Biochemist: The target is a YolD-like protein from Secundilactobacillus: MKNMLENAELTAIEAYQNNQVIEVDYQENAVTAKLTGLVNFVSDHDYFYLTRHGKVTQIHFQDVLNIDILHKKWWQLQLQTV

The starting antibody Fv, numbered sequentially along each chain, is: VH: QVQLQQSGAELVKPGASVKISCKASGVTDTSYFRNWVKQRPGKGLEWIGQITPGYDYKNYNGKFKGKATLTADKSSSTAYMQLSSLSSEDSAVYFCARVDENGPAWVWHYWGQGTSVTVSS VL: DIQMTQTTSSLSASLGDRVTISCRASQDISNLLNWYQQKPDGTVKLLIYYTNNLQSGVPSRFSGSGSGTDYSLTISNLEQEDIATYFCQQQYSSSATFGGGTKLEIK

Predicted complex (target, then binder):
């Protein structure tokens, strides 16, 4: 949906600008995946990079099913195991 | 197991540039950062920056912007660091390092053997 | 930047001794502290992660402790192969920083 795309992009931009941790549900090869991390880069209308445990995951806005900004510090994410 | 193999020692003149490499073997996922670290004799270690070979995505320590340029070749899982406008302060051993994707998060388990760069007139 | 300080740059001890190496952070780093060993040939290996977790294959005579800003590495029953330089590293920030190192020598 266009409204979900716009919401996902605005949320990713906000998280990137404020160095906030997000949790995202997204479609990956017809399967739902969930990932928590820091937004490190936001492209114009296409994708963002999410970093967790020294790994970068590219997530396209069109594949986002749900996205939430968490009230966590990025270092709390490092203490959580995979 | 992952192994990081760095290029050999370099002896270079002031004002020149040098490009050193860090090749990973045993890697199944190229989206993990390759980190670069500088060690001067009698000094501690300084983080220079990081690059993911899979996306050519990179971050720099602000101190090294303009000095270091990070690139990568995804197909060979090789990270490169170019140091420009070399001076005696750039004489150091340079390490690359990477997390273990199956191990503790944010812990650099794998280290290259180091590359000595000597800037001499 | 978070500054990591190892005030002791060099330390001499006898075989069998207990040695403690200190590391202080310029701010609370919430136990996100690792210890690395650099042998005289320059090779670097992880010893301890997250303050007190011993890496697999590291002898049990190595241990870590601390919290907040003050951390330490302890080597009990010192052995000849423990001649090395020991570095702490914080991972609280994405721009990881290291202590200046403590060189351990055997009398």
């Amino acid at each position: 949906m266009k409204n979900m795309l716009e919401n996902a992009e605005l949320t990713a931009i906000e998280a990137y600008q404020n160095n906030q941790v997000i949790e995202v549900d997204y479609q990956e090869n017809a399967v739902t995946a969930k990932l928590t991390g820091l937004v490190n880069f936001v492209s114009d209308h296409d994708y963002f990079y999410l970093t967790r445990h020294g790994k970068v995951t590219q997530i396209h806005f069109q594949d986002v099913l749900n996205i939430d900004i968490l009230h966590k510090k990025w270092w709390q994410l490092q203490l959580q195991t995979v | 197991q992952v192994q990081l193999q760095q290029s050999g020692a370099e002896l270079v003149k002031p004002g020149a540039s040098v490009k050193i490499s860090c090749k990973a073997s045993g890697v199944t996922d190229t989206s993990y950062f390759r980190n670069w670290v500088k060690q001067r004799p009698g000094k501690g270690l300084e983080w220079i920056g990081q690059i993911t070979p899979g996306y050519d995505y990179k971050n720099y320590n602000g101190k090294f912007k303009g000095k270091a340029t990070l690139t990568a070749d995804k197909s060979s899982s090789t990270a490169y660091m170019q140091l420009s406008s070399l001076s005696s302060e750039d004489s150091a051993v340079y390490f690359c390092a990477r997390v273990d994707e199956n191990g503790p998060a944010w812990v650099w388990h794998y280290w290259g053997q180091g590359t000595s760069v000597t800037v001499s007139s | 930047d978070i500054q990591m300080t190892q005030t002791t740059s060099s330390l001499s001890a006898s075989l069998g001794d207990r040695v403690t190496i200190s590391c202080r952070a310029s701010q609370d780093i919430s136990n996100l502290l690792n210890w690395y060993q650099q042998k005289p040939d320059g090779t670097v290996k992880l010893l301890i992660y997250y303050t007190n977790n011993l890496q697999s294959g590291v002898p049990s005579r190595f241990s870590g402790s601390g919290s907040g800003t003050d951390y330490s590495l302890t080597i009990s029953n010192l052995e000849q192969e423990d001649i090395a330089t020991y570095f702490c590293q914080q991972q609280y920030s994405s721009s990881a920083t290291f202590g200046g190192g403590t060189k351990l020598e055997i009398k």

How does it sit?

Structural biologist: VH lies against the target's strands. VH Ser31 and Phe33 form backbone hydrogen bonds with target Val56 and Gly54, VH Asp29 makes a salt bridge with target Lys55, and VH Tyr55 and Tyr57 cover target Tyr49. VL meets the target helix around Trp75. All structures and binding outcomes here are computed, and none is measured.

Biochemist: In the first round, do glycine in place of VH Ser31, serine in place of VH Tyr57 and proline in place of VL Tyr92 weaken binding?

Structural biologist: Yes, predicted binding weakens, so the start remains our reference. The variant cannot be placed reliably. Losing the rings against target Phe41 and Trp75 may contribute.

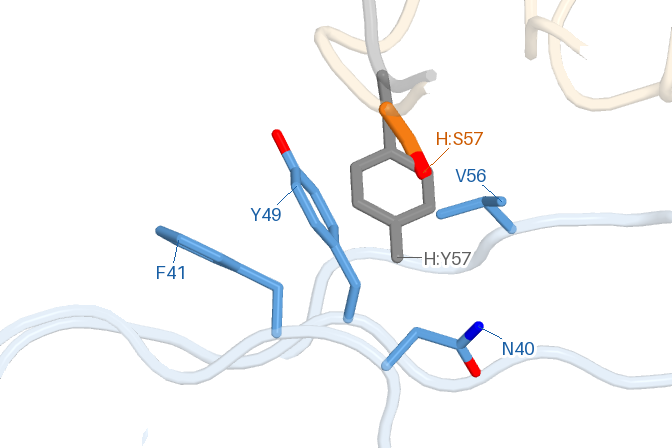
Serine (orange) in place of VH Tyr57 (gray), overlaid on the reference pose near target Asn40, Phe41, Tyr49 and Val56 (blue). The close-ups each come from a single predicted structure, whose polar contacts are dashed; the text goes by what most predictions agree on, which may be fewer bonds.

Biochemist: Do lysine in place of VH Pro104 and histidine in place of VL Ser30 leave binding unchanged?

Structural biologist: No, predicted binding rises sharply, and this becomes the reference. VL His30 keeps serine's contact with target Trp75, perhaps offering it a broader surface, and VL Leu32 gains target Gln78. Neither residue at VH 104 touches the target steadily, though removing proline could relax the loop.

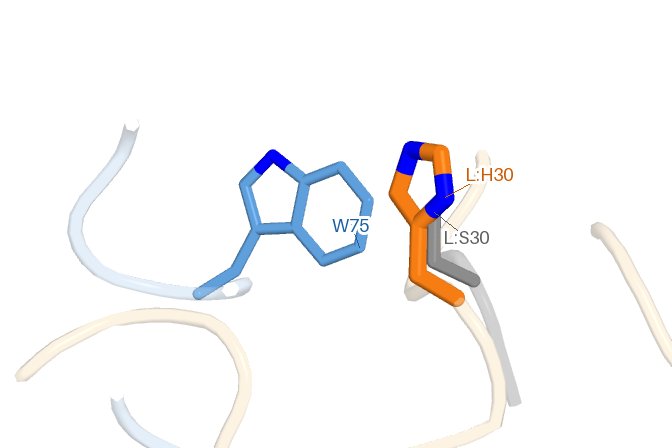
Histidine in place of VL Ser30, beside target Trp75.

Biochemist: What would you expect from glutamine in place of VH Ser31, methionine in place of VH Tyr55 and leucine in place of VL Ser94?

Structural biologist: Expect weaker binding, likely. Both VH replacements keep their partners and VL Leu94 reaches target Trp74, but VH Tyr57 loses its hydrogen bond to target Asn40. Flexible methionine may also substitute poorly for a flat ring.

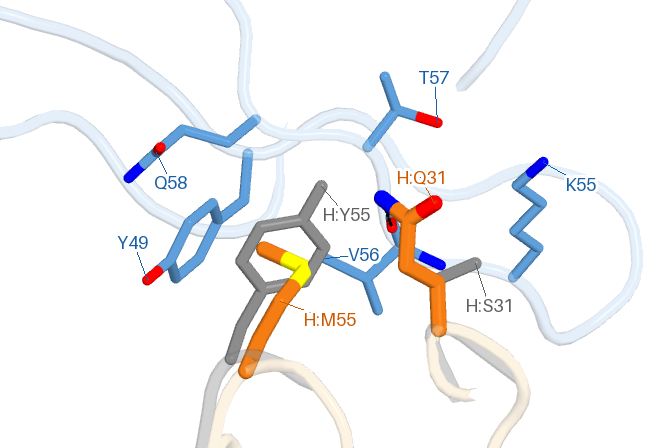
Methionine in place of VH Tyr55 and glutamine in place of VH Ser31, near target Tyr49, Lys55, Val56 and Gln58.

Biochemist: Do serine in place of VH Ala105, alanine in place of VH Trp106 and phenylalanine in place of VL Tyr92 weaken binding?

Structural biologist: No, they strengthen it in the prediction, and all enter the reference. VL Phe92 touches target Trp74 as well as Trp75. Several contacts with target Gln78 disappear, but the VH Gly103 backbone now bonds to target His53. Shedding the bulky tryptophan may let that loop settle.

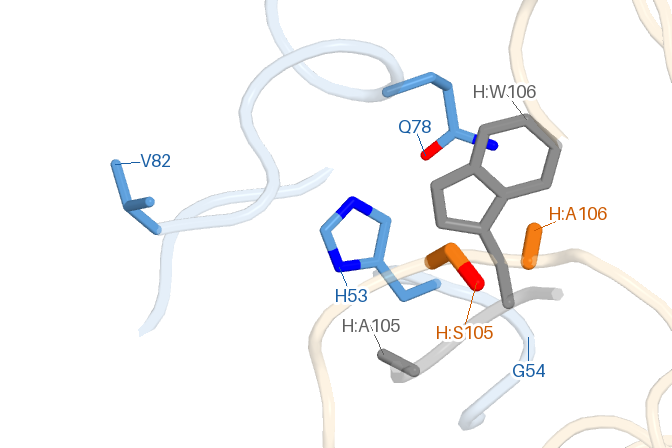
Alanine in place of VH Trp106 and serine in place of VH Ala105, near target His53, Gly54 and Gln78.

Biochemist: In VH, do glutamate in place of Tyr32, phenylalanine in place of Tyr57 and glycine in place of Ser105 leave binding unchanged?

Structural biologist: No, modelled binding goes down. VH Glu32 still lies against target Lys55, but hydrogen bonds to the target backbone at Asn40 and Gln58 vanish. Glycine may also loosen its loop, though no single replacement can be blamed.

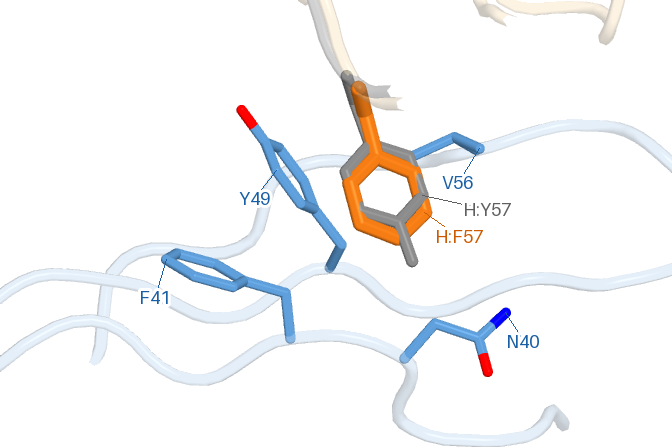
Phenylalanine in place of VH Tyr57, near target Asn40, Phe41, Tyr49 and Val56.

Biochemist: What would you expect from phenylalanine in place of both VH Tyr55 and Tyr57, with glutamine in place of VH Lys104?

Structural biologist: Expect roughly unchanged binding, so the reference stays. The rings lose their hydrogen bonds but keep most of their packing, suggesting the hydroxyls are dispensable. VH 104 trades contact with target Thr81 for a backbone bond to target His53.

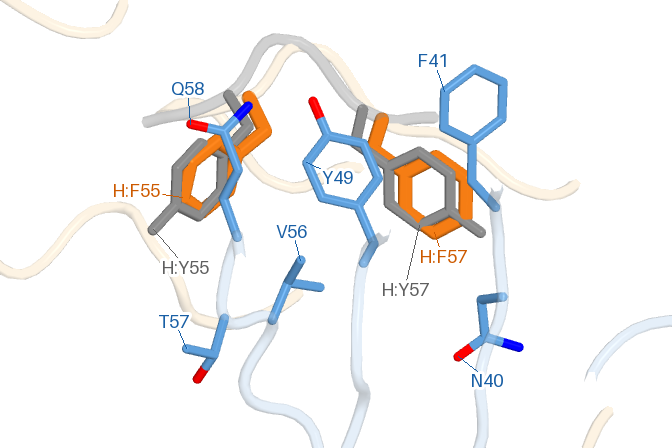
Phenylalanine in place of VH Tyr55 and Tyr57, near target Asn40, Phe41, Tyr49 and Gln58.

Biochemist: In VH, do glutamate in place of Gly54, phenylalanine in place of Tyr55 and proline in place of Val99 weaken binding?

Structural biologist: No, computed binding strengthens, giving a new reference. VH Phe55 still covers target Tyr49, Val56 and Gln58, without the hydrogen bond. VH Glu54 finds no steady partner, and VH Pro99 only grazes target Gly54, where valine rested. These contacts don't explain the gain.

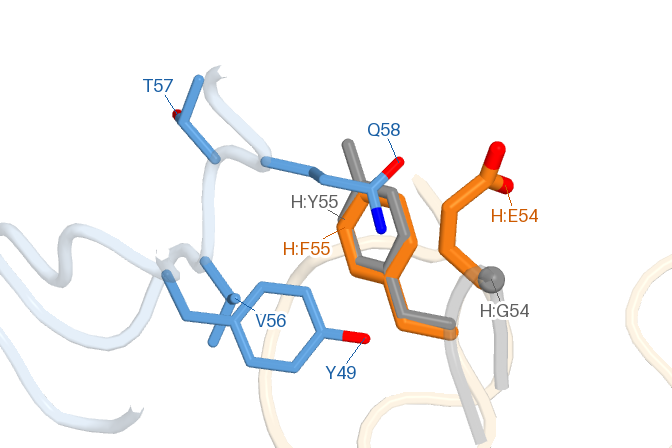
Phenylalanine in place of VH Tyr55 and glutamate in place of VH Gly54, with target Tyr49, Val56 and Gln58.

Biochemist: Do alanine in place of VH Val107 and alanine in place of VL Thr51 leave binding unchanged?

Structural biologist: Yes, essentially unchanged in the prediction, and neither is kept. Neither position engages the target steadily before or after, although VL Tyr50 slips off target Thr81.

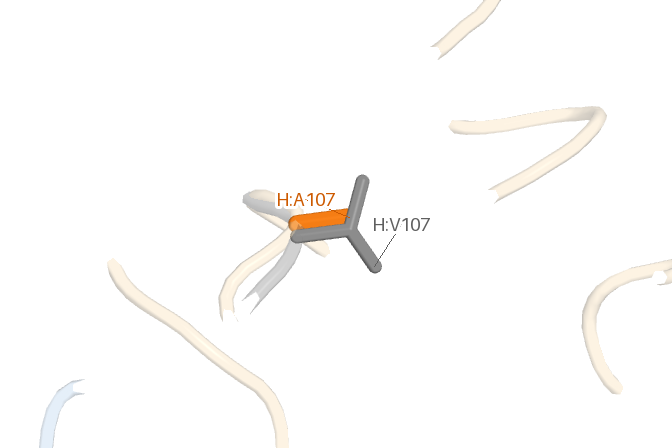
Alanine in place of VH Val107, with no target residue close enough to draw.

Biochemist: What would you expect from phenylalanine in place of VH Tyr57, alanine in place of VL Thr51 and serine in place of VL Asn52?

Structural biologist: Expect similar binding, so the reference holds. VH Phe57 gives up the hydrogen bond to target Asn40 and picks up target Phe41, plausibly an even trade. Both VL positions remain without lasting contacts.

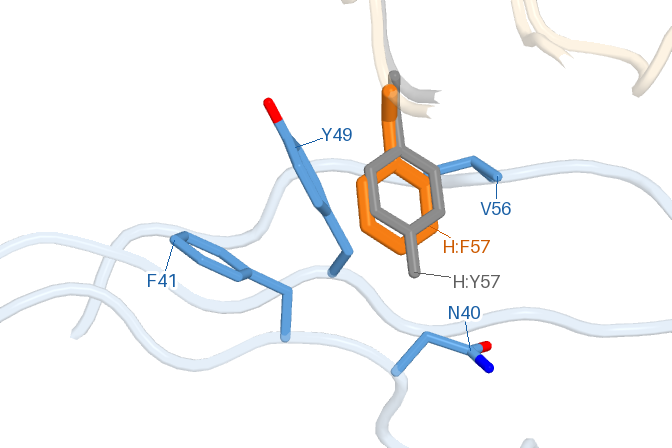
Phenylalanine in place of VH Tyr57, beside target Asn40, Phe41 and Tyr49.

Biochemist: In VL, do aspartate in place of His30, valine in place of Leu32 and tyrosine in place of Phe92 weaken binding?

Structural biologist: Yes, predicted binding falls steeply. VL Leu32 spans target Trp74, Trp75, Gln78 and Leu79, whereas the shorter valine reaches only Trp75. VL Asp30 hardly meets that ring, and VL Tyr92 stops packing against target Trp74. This greasy patch probably needs more nonpolar cover.

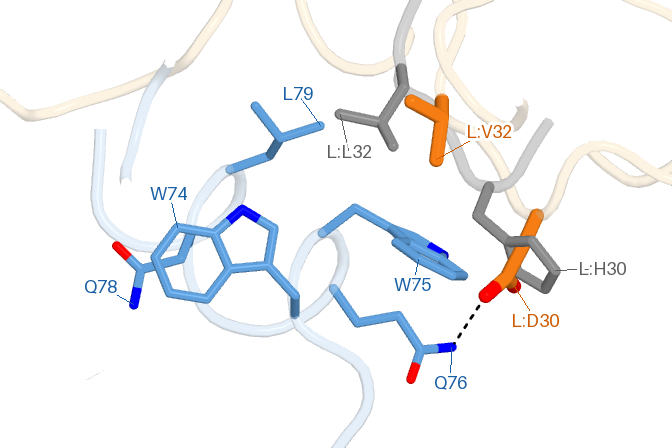
Valine in place of VL Leu32 and aspartate in place of VL His30, near target Trp74, Trp75, Gln78 and Leu79.

Biochemist: Do serine in place of VH Phe55 and histidine in place of VH Lys104 leave binding unchanged?

Structural biologist: No, modelled binding drops greatly, and no dependable arrangement emerges. Serine is probably too small to cover target Tyr49 and Val56, while histidine may not reproduce lysine's fit against target Thr81.

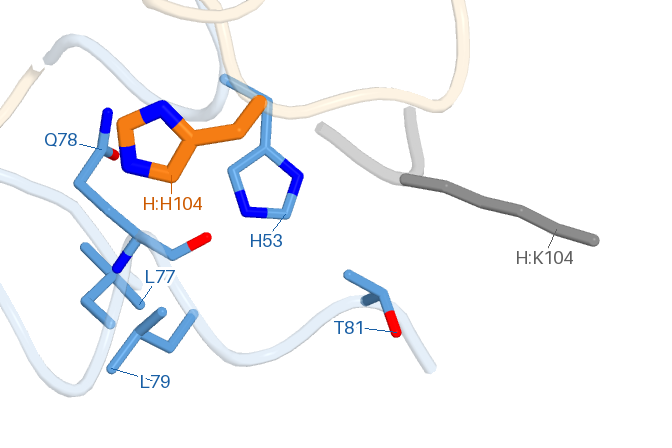
Histidine in place of VH Lys104, overlaid on the reference pose near target His53, Gln78 and Thr81.

Biochemist: What would you expect from phenylalanine in place of VH Ser31 and serine in place of VL Tyr50?

Structural biologist: Expect much weaker binding. The placement is uncertain, but phenylalanine cannot supply serine's side-chain hydrogen bonding and may crowd target Lys55. VL also loses the ring lying across target Gln78, Leu79 and Thr81.

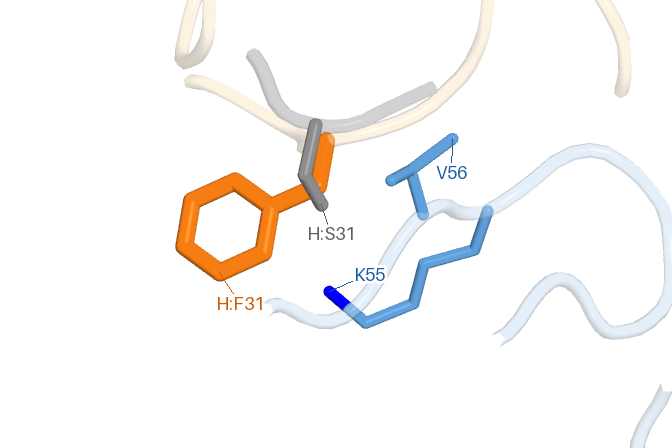
Phenylalanine in place of VH Ser31, overlaid on the reference pose near target Lys55 and Val56.

Biochemist: Do isoleucine in place of VH Phe55, aspartate in place of VH Ser105 and tyrosine in place of VL Phe92 weaken binding?

Structural biologist: Yes, the predicted loss is large. VH Ile55 no longer reaches target Gln58, VH Asp105 loses the backbone bond to target His53, and VL Tyr92 swaps packing against target Trp74 for a backbone bond. The missing ring or the added charge may be responsible.

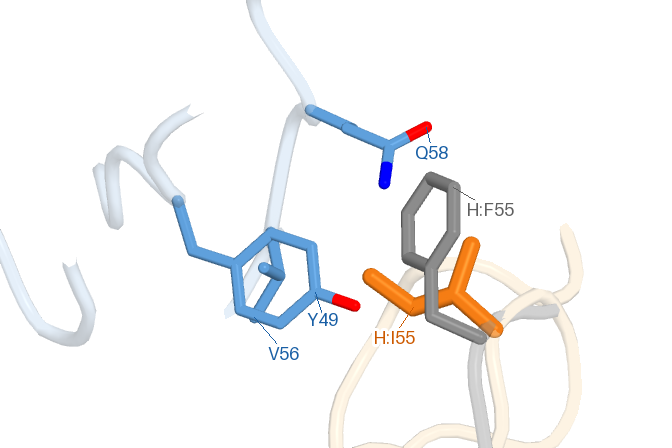
Isoleucine in place of VH Phe55, near target Tyr49, Val56 and Gln58.

Biochemist: Do glycine in place of VH Phe55, threonine in place of VH Tyr57 and asparagine in place of VL Tyr50 leave binding unchanged?

Structural biologist: No, computed binding goes far down, with no trustworthy geometry. Removing these rings probably strips packing from both the target's strands and its helix.

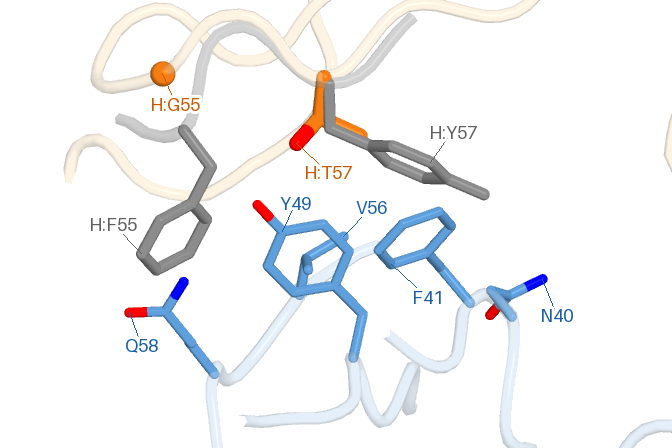
Threonine in place of VH Tyr57 and glycine in place of VH Phe55, overlaid on the reference pose near target Asn40, Tyr49, Val56 and Gln58.

Biochemist: What would you expect from a round with just phenylalanine in place of VH Tyr57 and alanine in place of VL Thr51?

Structural biologist: Expect roughly unchanged binding, with neither carried forward. The ring again exchanges its bond to target Asn40 for contact with target Phe41. VL Ala51 has no steady partner, and VL Leu32 loses target Trp74.

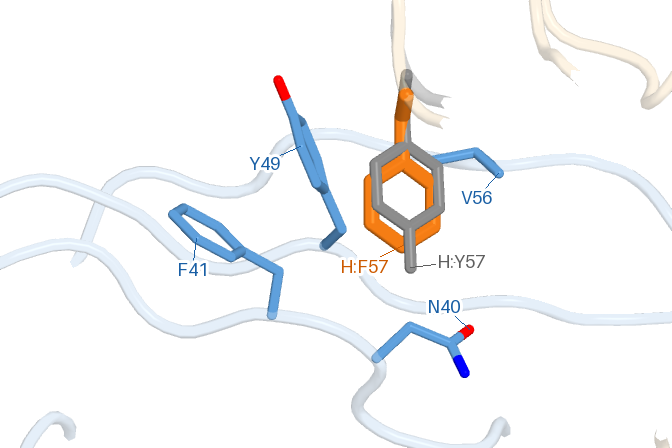
Phenylalanine in place of VH Tyr57, with target Asn40, Phe41, Tyr49 and Val56.

Biochemist: Do leucine in place of VH Thr30, phenylalanine in place of VH Tyr57 and tyrosine in place of VL Phe92 weaken binding?

Structural biologist: No, predicted binding looks unaffected. VH 30 stays unengaged, VH Phe57 makes the same exchange, and VL Tyr92 keeps target Trp75 while trading packing for a backbone bond at target Trp74. The earlier steep losses involving VL Tyr92 therefore probably reflect its companion replacements.

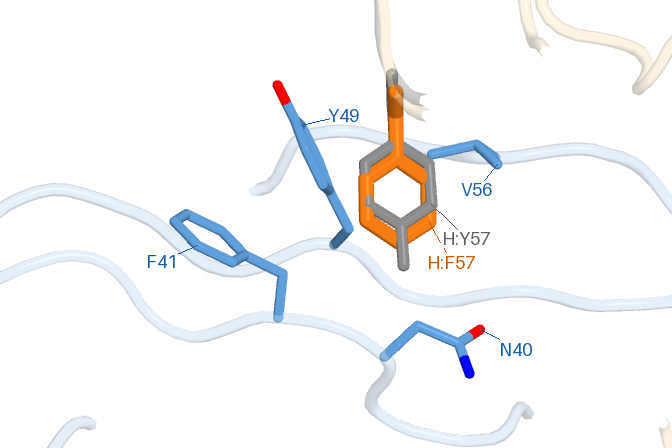
Phenylalanine in place of VH Tyr57, near target Asn40, Phe41 and Tyr49.

Biochemist: Which design comes out best?

Structural biologist: The reference from round seven, predicted to bind far better than the start. It carries VH Glu54, Phe55, Pro99, Lys104, Ser105 and Ala106, with VL His30 and Phe92: VH: QVQLQQSGAELVKPGASVKISCKASGVTDTSYFRNWVKQRPGKGLEWIGQITPEFDYKNYNGKFKGKATLTADKSSSTAYMQLSSLSSEDSAVYFCARPDENGKSAVWHYWGQGTSVTVSS VL: DIQMTQTTSSLSASLGDRVTISCRASQDIHNLLNWYQQKPDGTVKLLIYYTNNLQSGVPSRFSGSGSGTDYSLTISNLEQEDIATYFCQQQFSSSATFGGGTKLEIK

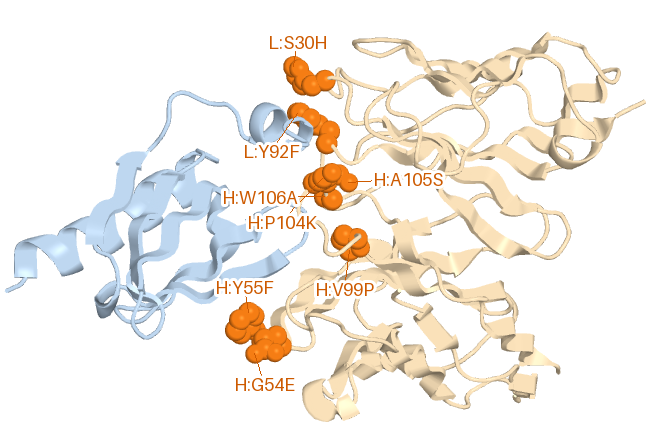
The final complex, with the target pale blue, the binder pale orange and side chains that differ from the start as orange spheres.

Biochemist: What does this target want from a binder?

Structural biologist: Along the strands, the predictions favor aromatic rings at VH 55 and 57 over target Tyr49, with hydroxyls optional. The best design also keeps acidic VH Asp29, small VH Ser31 and aromatic VH Tyr32 around target Lys55, plus backbone pairing with target Gly54 and Val56. Small, uncharged residues at VH 105 and 106 appear to suit target His53.

At the helix, the predictions favor broad cover from VL His30, Leu32, Tyr50 and an aromatic ring at VL 92. They disfavor designs that remove these rings, shorten VL 32, enlarge VH 31, or put acids at VL 30, VH 32 or VH 105. Because the replacements come in groups, each individual preference remains an inference.